# Mutating an antibody Fv against nucleoside 2-deoxyribosyltransferase

The target is nucleoside 2-deoxyribosyltransferase from *Candidatus* Cryosericum septentrionale.

Target sequence: MRCIYLAHAVTNAASGYEDMRVAIRTAVPDAKCIEPEGRLLPEIIAETAFDGIKACDVLVADISEYSIGVGVEIGYAFGLGKQIVLIAKETAKDEISPFLRGIAPDILFYSSVGDLSRQLARALRRDNFP

Starting Fv, numbered sequentially along each chain: VH: QVQLQQSGAELVRPGTSVKISCKASGYDFTKRDIGWVKQRPGHGLEWIGDIYPKNGFTNYNEKFKGKATLTADTSSSTAYMQLSSLTSEDSAVYFCATFTPALDYWGQGTTLTVSS VL: DIQMTQSSSSFSVSLGDRTTITCKASEDVRNDLAWFQQKPGNAPRLLISGTSKLQTGVPSRFSGSGSGKDYTLSITSLQTEDVATYYCQQNLLLVLTFGGGTKLEIK

Predicted complex (target, then binder):
Amino acid sequence: MRCIYLAHAVTNAASGYEDMRVAIRTAVPDAKCIEPEGRLLPEIIAETAFDGIKACDVLVADISEYSIGVGVEIGYAFGLGKQIVLIAKETAKDEISPFLRGIAPDILFYSSVGDLSRQLARALRRDNFP
Amino acid sequence: QVQLQQSGAELVRPGTSVKISCKASGYDFTKRDIGWVKQRPGHGLEWIGDIYPKNGFTNYNEKFKGKATLTADTSSSTAYMQLSSLTSEDSAVYFCATFTPALDYWGQGTTLTVSS
Amino acid sequence: DIQMTQSSSSFSVSLGDRTTITCKASEDVRNDLAWFQQKPGNAPRLLISGTSKLQTGVPSRFSGSGSGKDYTLSITSLQTEDVATYYCQQNLLLVLTFGGGTKLEIK
Repeated sequence: MRCIYLAHAVTNAASGYEDMRVAIRTAVPDAKCIEPEGRLLPEIIAETAFDGIKACDVLVADISEYSIGVGVEIGYAFGLGKQIVLIAKETAKDEISPFLRGIAPDILFYSSVGDLSRQLARALRRDNFP
Repeated sequence: QVQLQQSGAELVRPGTSVKISCKASGYDFTKRDIGWVKQRPGHGLEWIGDIYPKNGFTNYNEKFKGKATLTADTSSSTAYMQLSSLTSEDSAVYFCATFTPALDYWGQGTTLTVSS
Repeated sequence: DIQMTQSSSSFSVSLGDRTTITCKASEDVRNDLAWFQQKPGNAPRLLISGTSKLQTGVPSRFSGSGSGKDYTLSITSLQTEDVATYYCQQNLLLVLTFGGGTKLEIK
């Protein structure tokens, strides 16, 4: 069973997060997803995120919106040697930091949830490719 | 310009297999999925499955698992669909099409007739 | 799997009139909805992707709209070359599904 940590910018109306969740569920329906909680106390937030990242097989991060928190999560996963998959809306393509392109040069840019699902399936499924 | 050229019509007997080809040109064959669609009179369009030629990743409609096998040869820019254990239900026109993200370029279709 | 339903199998419409073709999904397809035109003897032609994005070379009298489970294709000022069968298709799931088709006729 694949364990996936979902990193995204925390907002009250993060419709992009719902798209991300739907796409991952479609692409890897048997995966266990670790999702960040938005209303934790400050002293618990980092510990919970870091524990989730340590437990995961792969971190999937939506970098369409600027977020220091997502950057910290990506950096931690990178330091641990975790597989990292970066996704972003096509409309954000020109706003992506060169630093993040260095961490994961094959960023998955998407224009729809279905497009994202297909790209994630190709990236995340541990299938029997020859 | 993107083009998909399919192999010609096939007339085959029940219980046999057939392999339909779809030769692509005008784009990087490795960067687009190739989907396969079945059309019988009165049954509309049915999606069979698709293949990503870069790594051979396939995705099948459950209805066609065991019936259809999708492969791709990147050296010839050609996708293939093999249909096995043919019955009269397999008589149809079969299309290949590229998509990213919609089925935007289509082959001309291959008519398969399964006749005893 | 998501079932796509086109409730009308055929329409008769006058030249120059406006018509709409409807498509209902069994689940929210989140605007991942395409429309195709097919004339006898030909492959389908993509008209609209993403609910409303008109493909290059498709006349502006075609438009798409909808959300959730309910989608429409609109044709204004109907022309003779618009006589065809029209299919909707969802692309949200990896298993693509088509509607049953709506045949558009003149008169």

All structures and outcomes described here are computational predictions, and none has been measured.

## Step 1: heavy-chain G56E / light-chain D32H

The reference, meaning the best design so far, is initially the starting Fv. Its heavy-chain Gly56 makes no steady target contact, while light-chain Asp32 hydrogen-bonds to the target's Ser112 and Gly114 backbone. With both replaced, computed binding goes down sharply, and the complex cannot be modelled reliably. Histidine may be a poor substitute for the compact carboxylate, although the lost glycine could also matter.

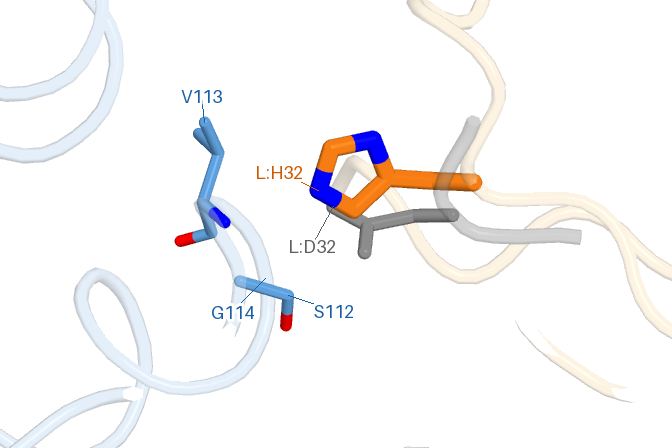
Light-chain D32H beside target Ser112, Val113 and Gly114, with the old side chain gray, the new one orange and target residues blue. Only one of the repeated predictions is pictured each time, with dashes for its possible hydrogen bonds; only those that persist from model to model count as bonds in the text.

## Step 2: heavy-chain Y52Q/F57D / light-chain D32F

Heavy-chain Tyr52 rests against target Arg122, and Phe57 covers Ala121, Arg122, Arg125 and Phe129. Light-chain Asp32 is also replaced. The result is a large drop in computed binding. No dependable binding mode emerges, plausibly because aromatic packing and Asp32's hydrogen bonds are removed together.

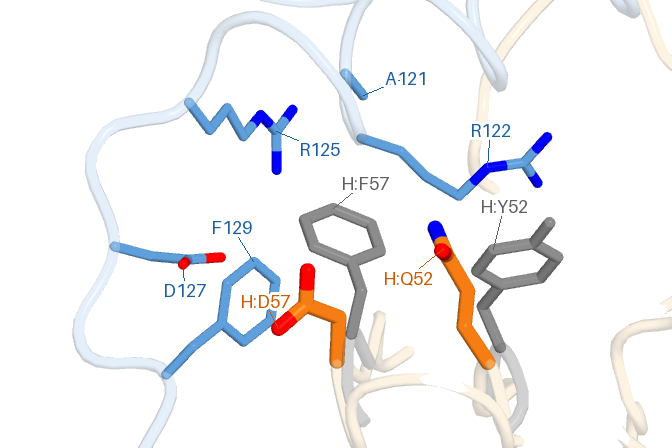
Heavy-chain Y52Q/F57D, overlaid on the reference pose, near target Ala121, Arg122, Arg125 and Phe129.

## Step 3: heavy-chain F57L / light-chain L93Q

Leucine replaces the ring at heavy-chain Phe57, and glutamine replaces light-chain Leu93, which only grazes target Thr26 and Arg118. Computed binding is essentially unchanged, so the reference stays.

Leu57 packs against just Ala121 and Arg122, and Gln93 remains peripheral. Meanwhile, heavy-chain Asp33 gains a salt bridge to target Arg118, and heavy-chain Asn59 a hydrogen bond to Arg125. These may offset the smaller hydrophobic contact.

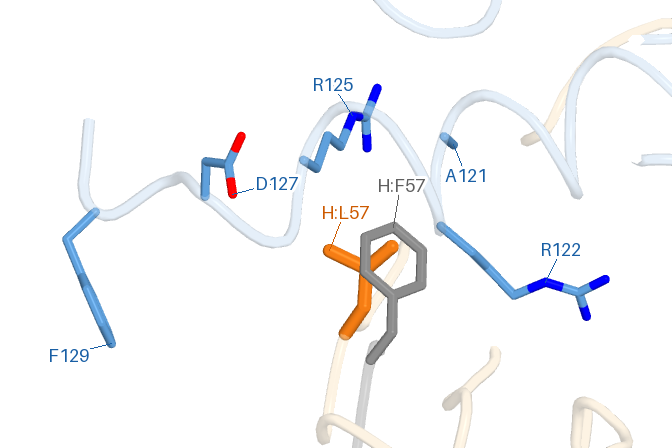
Heavy-chain F57L near target Ala121, Arg122, Arg125 and Phe129.

## Step 4: light-chain L94F

Leu94, in CDR-L3, lies against target Ser117 and Arg118, and its backbone hydrogen-bonds to Arg118. Phenylalanine here sends computed binding down.

The ring keeps those interactions and also reaches target Thr26 and Ala121, so the contacts do not explain the loss. A bulkier side chain may fit with some strain, despite touching more.

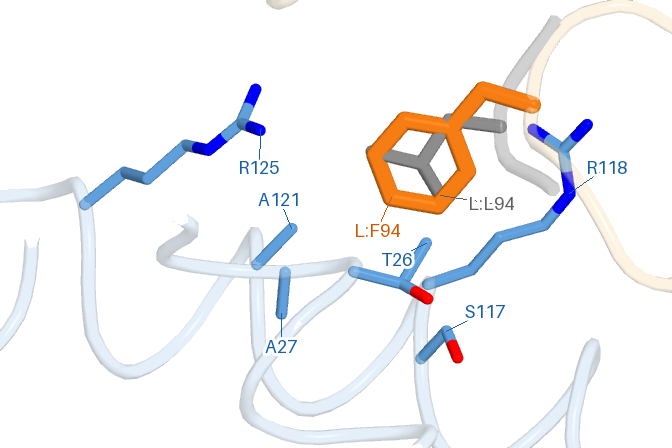
Light-chain L94F among target Thr26, Ser117, Arg118 and Ala121.

## Step 5: light-chain R30Y/S52T/V95P

Arg30, in CDR-L1, forms a salt bridge with target Asp19 and leans on Val22. Neither Ser52 nor Val95 contacts the target steadily. Computed binding goes down steeply, leaving the Fv's placement uncertain. Tyrosine removes a complementary charge, and proline could distort CDR-L3, but their effects cannot be separated.

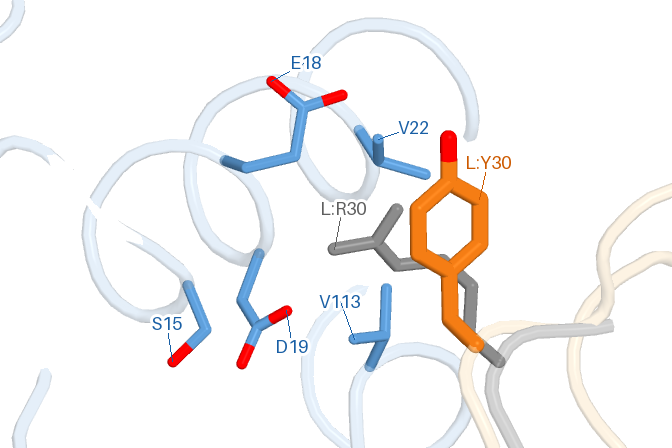
Light-chain R30Y near target Glu18, Asp19 and Val22.

## Step 6: heavy-chain G56L / light-chain L94W

Heavy-chain Gly56, without a steady contact, becomes leucine, while light-chain Leu94, against target Ser117 and Arg118, becomes tryptophan. This pair takes computed binding far down and yields no credible complex. Crowding at position 94 would agree with step 4, though CDR-H2 may also need the backbone freedom of Gly56.

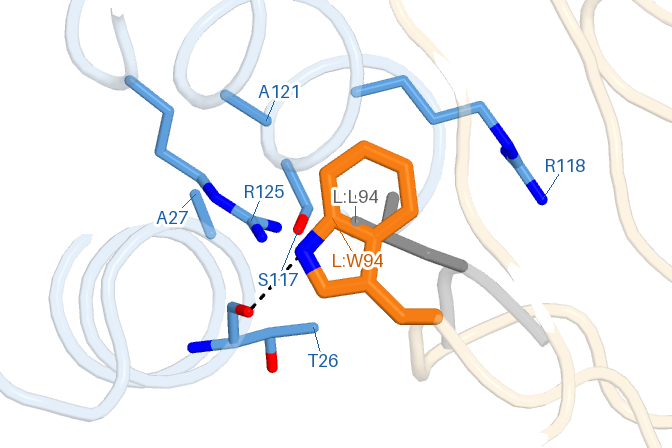
Light-chain L94W among target Thr26, Ser117, Arg118 and Ala121.

## Step 7: light-chain D32S/N91S

Serine replaces both the hydrogen-bonding Asp32 and Asn91, which brushes target Gly114 and Arg118. Computed binding goes down by a wide margin, and the model finds no convincing arrangement. Serine can form hydrogen bonds, but it is shorter than aspartate and uncharged, so it may fail to engage Ser112 and Gly114. A contribution from N91S remains possible.

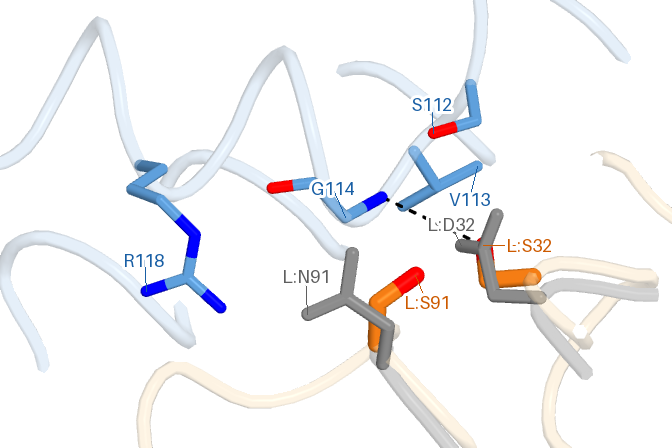
Light-chain D32S/N91S beside target Ser112, Gly114 and Arg118.

## Step 8: heavy-chain F99L / light-chain L92R

Heavy-chain Phe99, in CDR-H3, packs against target Arg118, and light-chain Leu92 against Val113. A steep fall in computed binding follows their replacement, with no trustworthy structure to inspect. Arginine puts a charge against a nonpolar valine, which seems unfavorable, although F99L is not tested alone.

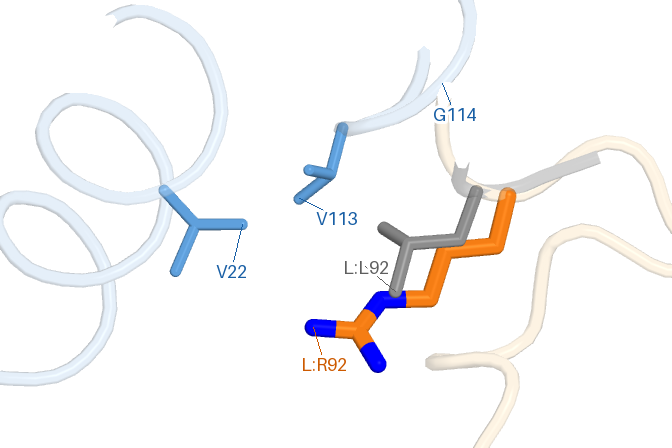
Light-chain L92R near target Val22, Val113 and Gly114.

## Step 9: light-chain L92H

Here Leu92, the partner of target Val113, is the only residue changed. Computed binding goes down.

His92 still meets Val113 and adds a backbone-to-backbone hydrogen bond with Gly114. Light-chain Leu93 and Leu94 also gain packing, on target Thr26 and Ala121 respectively. These additions do not account for the decline, which may reflect the cost of burying a polar ring. As with arginine, a nonpolar side chain appears the better match.

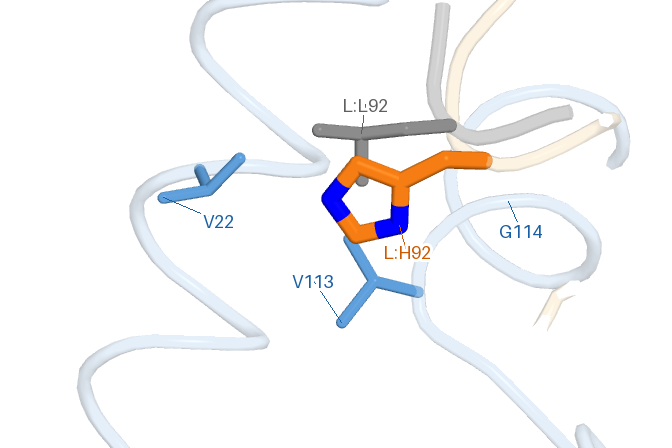
Light-chain L92H near target Val22, Val113 and Gly114.

## Step 10: heavy-chain F57R/P101G / light-chain D32G

These mutations remove heavy-chain Phe57 from the patch around target Arg122, heavy-chain Pro101 from the fringe of Ser111 and Asp115, and light-chain Asp32 from Ser112 and Gly114. Computed binding goes down heavily, and the binding mode is unresolved. Arg57 would face the like charges of Arg122 and Arg125, while the glycines could loosen their loops and forfeit Asp32's hydrogen bonds.

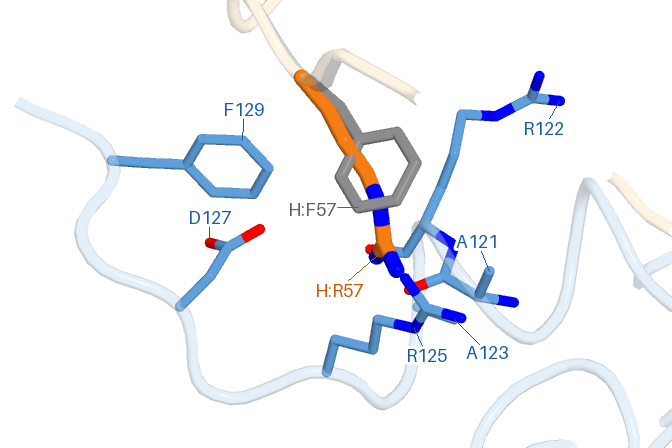
Heavy-chain F57R, overlaid on the reference pose, near target Ala121, Arg122, Arg125 and Phe129.

## Step 11: light-chain R30K

Lysine preserves the positive charge of Arg30, which pairs with target Asp19 and packs against Val22. Computed binding holds about level, and the reference is retained.

Lys30 only skims target Glu18, Asp19, Val22 and Val113. The salt bridge therefore seems dispensable, and a positive charge near the acidic residues may suffice.

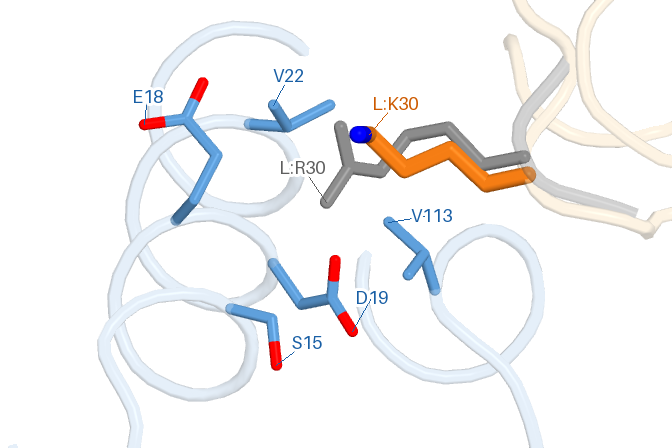
Light-chain R30K near target Glu18, Asp19, Val22 and Val113.

## Step 12: heavy-chain D33Y/N59R / light-chain L96K

Heavy-chain Asp33 forms a salt bridge with target Arg122, while heavy-chain Asn59 and light-chain Leu96 sit at the edge of Arg118. The triple mutation drives computed binding far down, with no reliable docking. Removing an acid and adding two bases beside these arginines probably turns attraction into repulsion.

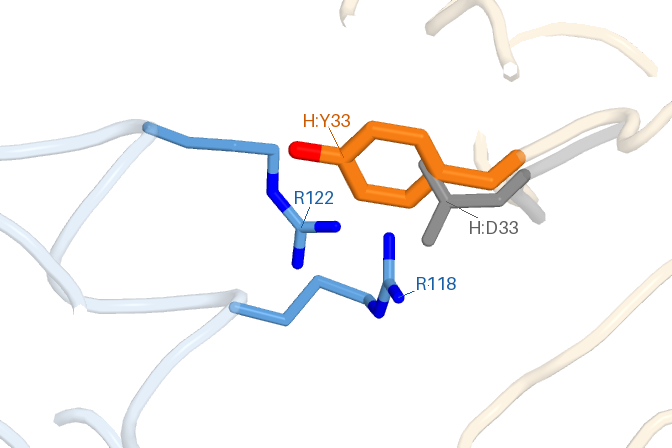
Heavy-chain D33Y, overlaid on the reference pose, beside target Arg118 and Arg122.

## Step 13: heavy-chain K54G / light-chain L93A

Heavy-chain Lys54 has no steady target contact, and light-chain Leu93 only grazes Thr26 and Arg118. With both shortened, computed binding goes up, and this variant becomes the reference.

Gly54 likewise makes no steady contact, and Ala93 just brushes Arg118, so the contacts offer no explanation. Removing a positive charge near an arginine-rich surface might help, as might trimming bulk from CDR-L3, but neither mutation is isolated.

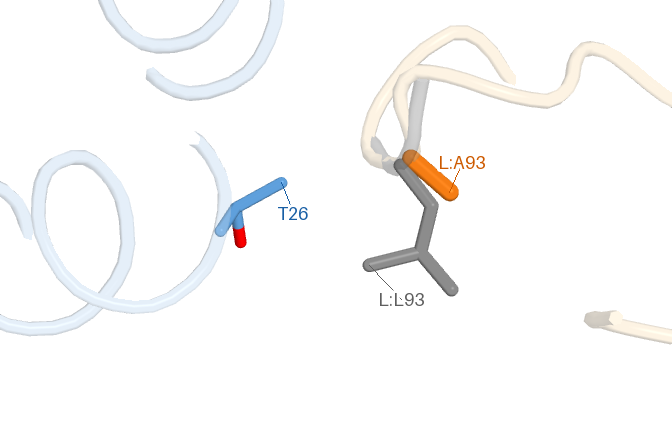
Light-chain L93A near target Thr26.

## Step 14: heavy-chain F99I / light-chain Q55F/N91F

In the new reference, heavy-chain Phe99 packs against target Arg118, light-chain Gln55 has no steady contact, and light-chain Asn91 lightly touches Gly114. Computed binding goes up, and all three mutations are carried forward.

Ile99 maintains the packing on Arg118, Phe55 makes no steady contact, and Phe91 skims Ser112 and Gly114. Heavy-chain Asp33 now packs against Arg118 and forms a salt bridge with it, while light-chain Asp32 loses its hydrogen bond to Ser112. A better fit around Arg118 may outweigh that loss, though no single mutation can be credited.

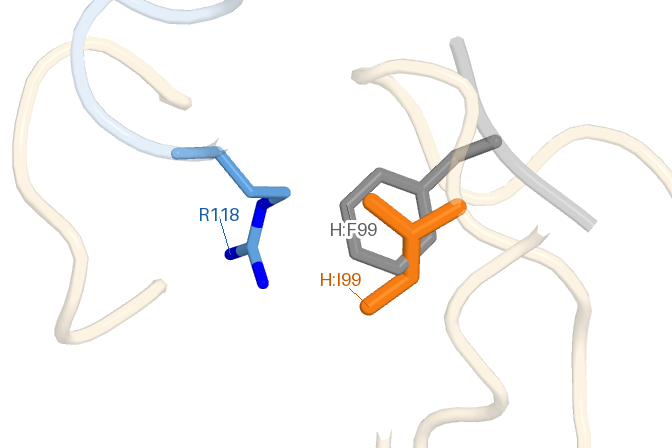
Heavy-chain F99I beside target Arg118.

## Step 15: heavy-chain A102P

Ala102 lies in CDR-H3 and has no steady contact with the target. Proline takes computed binding up, giving a new reference.

Pro102 has no steady contact either, but neighboring Pro101 now packs against target Gly114 and Arg118. Heavy-chain Asp33 gives up its packing on Arg118 while keeping the salt bridge. Proline restricts the backbone, so it probably helps by holding the loop in a shape that suits the target.

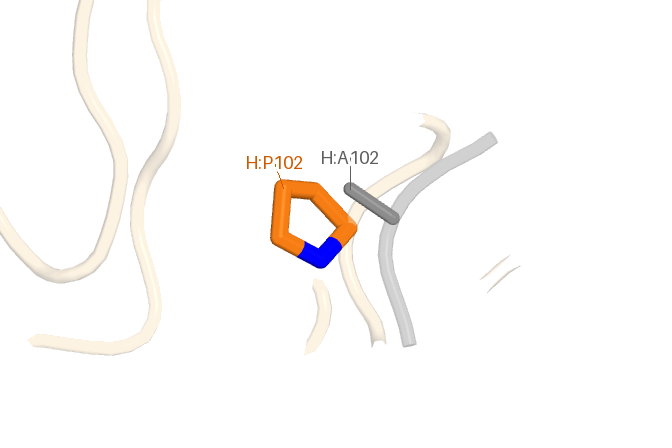
Heavy-chain A102P, with no target residue close enough to be drawn.

## The final design

The best design combines heavy-chain K54G/F99I/A102P with light-chain Q55F/N91F/L93A. Its computed binding is far above that of the starting Fv, and its interface is predicted with confidence.

Final sequence: VH: QVQLQQSGAELVRPGTSVKISCKASGYDFTKRDIGWVKQRPGHGLEWIGDIYPGNGFTNYNEKFKGKATLTADTSSSTAYMQLSSLTSEDSAVYFCATITPPLDYWGQGTTLTVSS VL: DIQMTQSSSSFSVSLGDRTTITCKASEDVRNDLAWFQQKPGNAPRLLISGTSKLFTGVPSRFSGSGSGKDYTLSITSLQTEDVATYYCQQFLALVLTFGGGTKLEIK

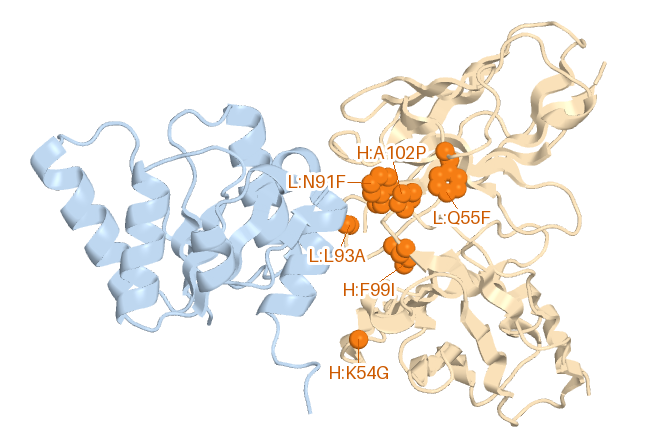
The final complex, with the target pale blue, the binder pale orange and side chains that differ from the start shown as orange spheres.

## What the predictions favor against this target

The predictions favor surrounding target Arg118 and Arg122 with acids and packing side chains. Heavy-chain Asp33 pairs with both arginines, and Asp50 with Arg118. Heavy-chain Ile99 and Pro101 pack against Arg118, apparently aided by proline at 102, and Tyr52 rests on Arg122. Heavy-chain position 57 suits a hydrophobic residue: phenylalanine covers Ala121, Arg122, Arg125 and Asn128, and leucine appears tolerable. Nearby, heavy-chain Asn55 meets Phe129, and the Thr58 backbone hydrogen-bonds to Asn128.

On the light chain, leucine is preferred at 92, against target Val113, and at 94, against Ser117 and Arg118. Position 30 accepts arginine or lysine near Asp19. Asp32, bonded to the Gly114 backbone, is best kept, since every variant replacing it loses much computed binding, though always alongside other mutations.

The predictions disfavor polar side chains at light-chain 92 and large rings at 94. Less directly, they argue against charge at heavy-chain 57, replacing heavy-chain Gly56 and adding positive charge near the target's arginines. Extra contacts alone are a poor guide, and the gains here come with mutations at peripheral positions or ones that preserve existing packing.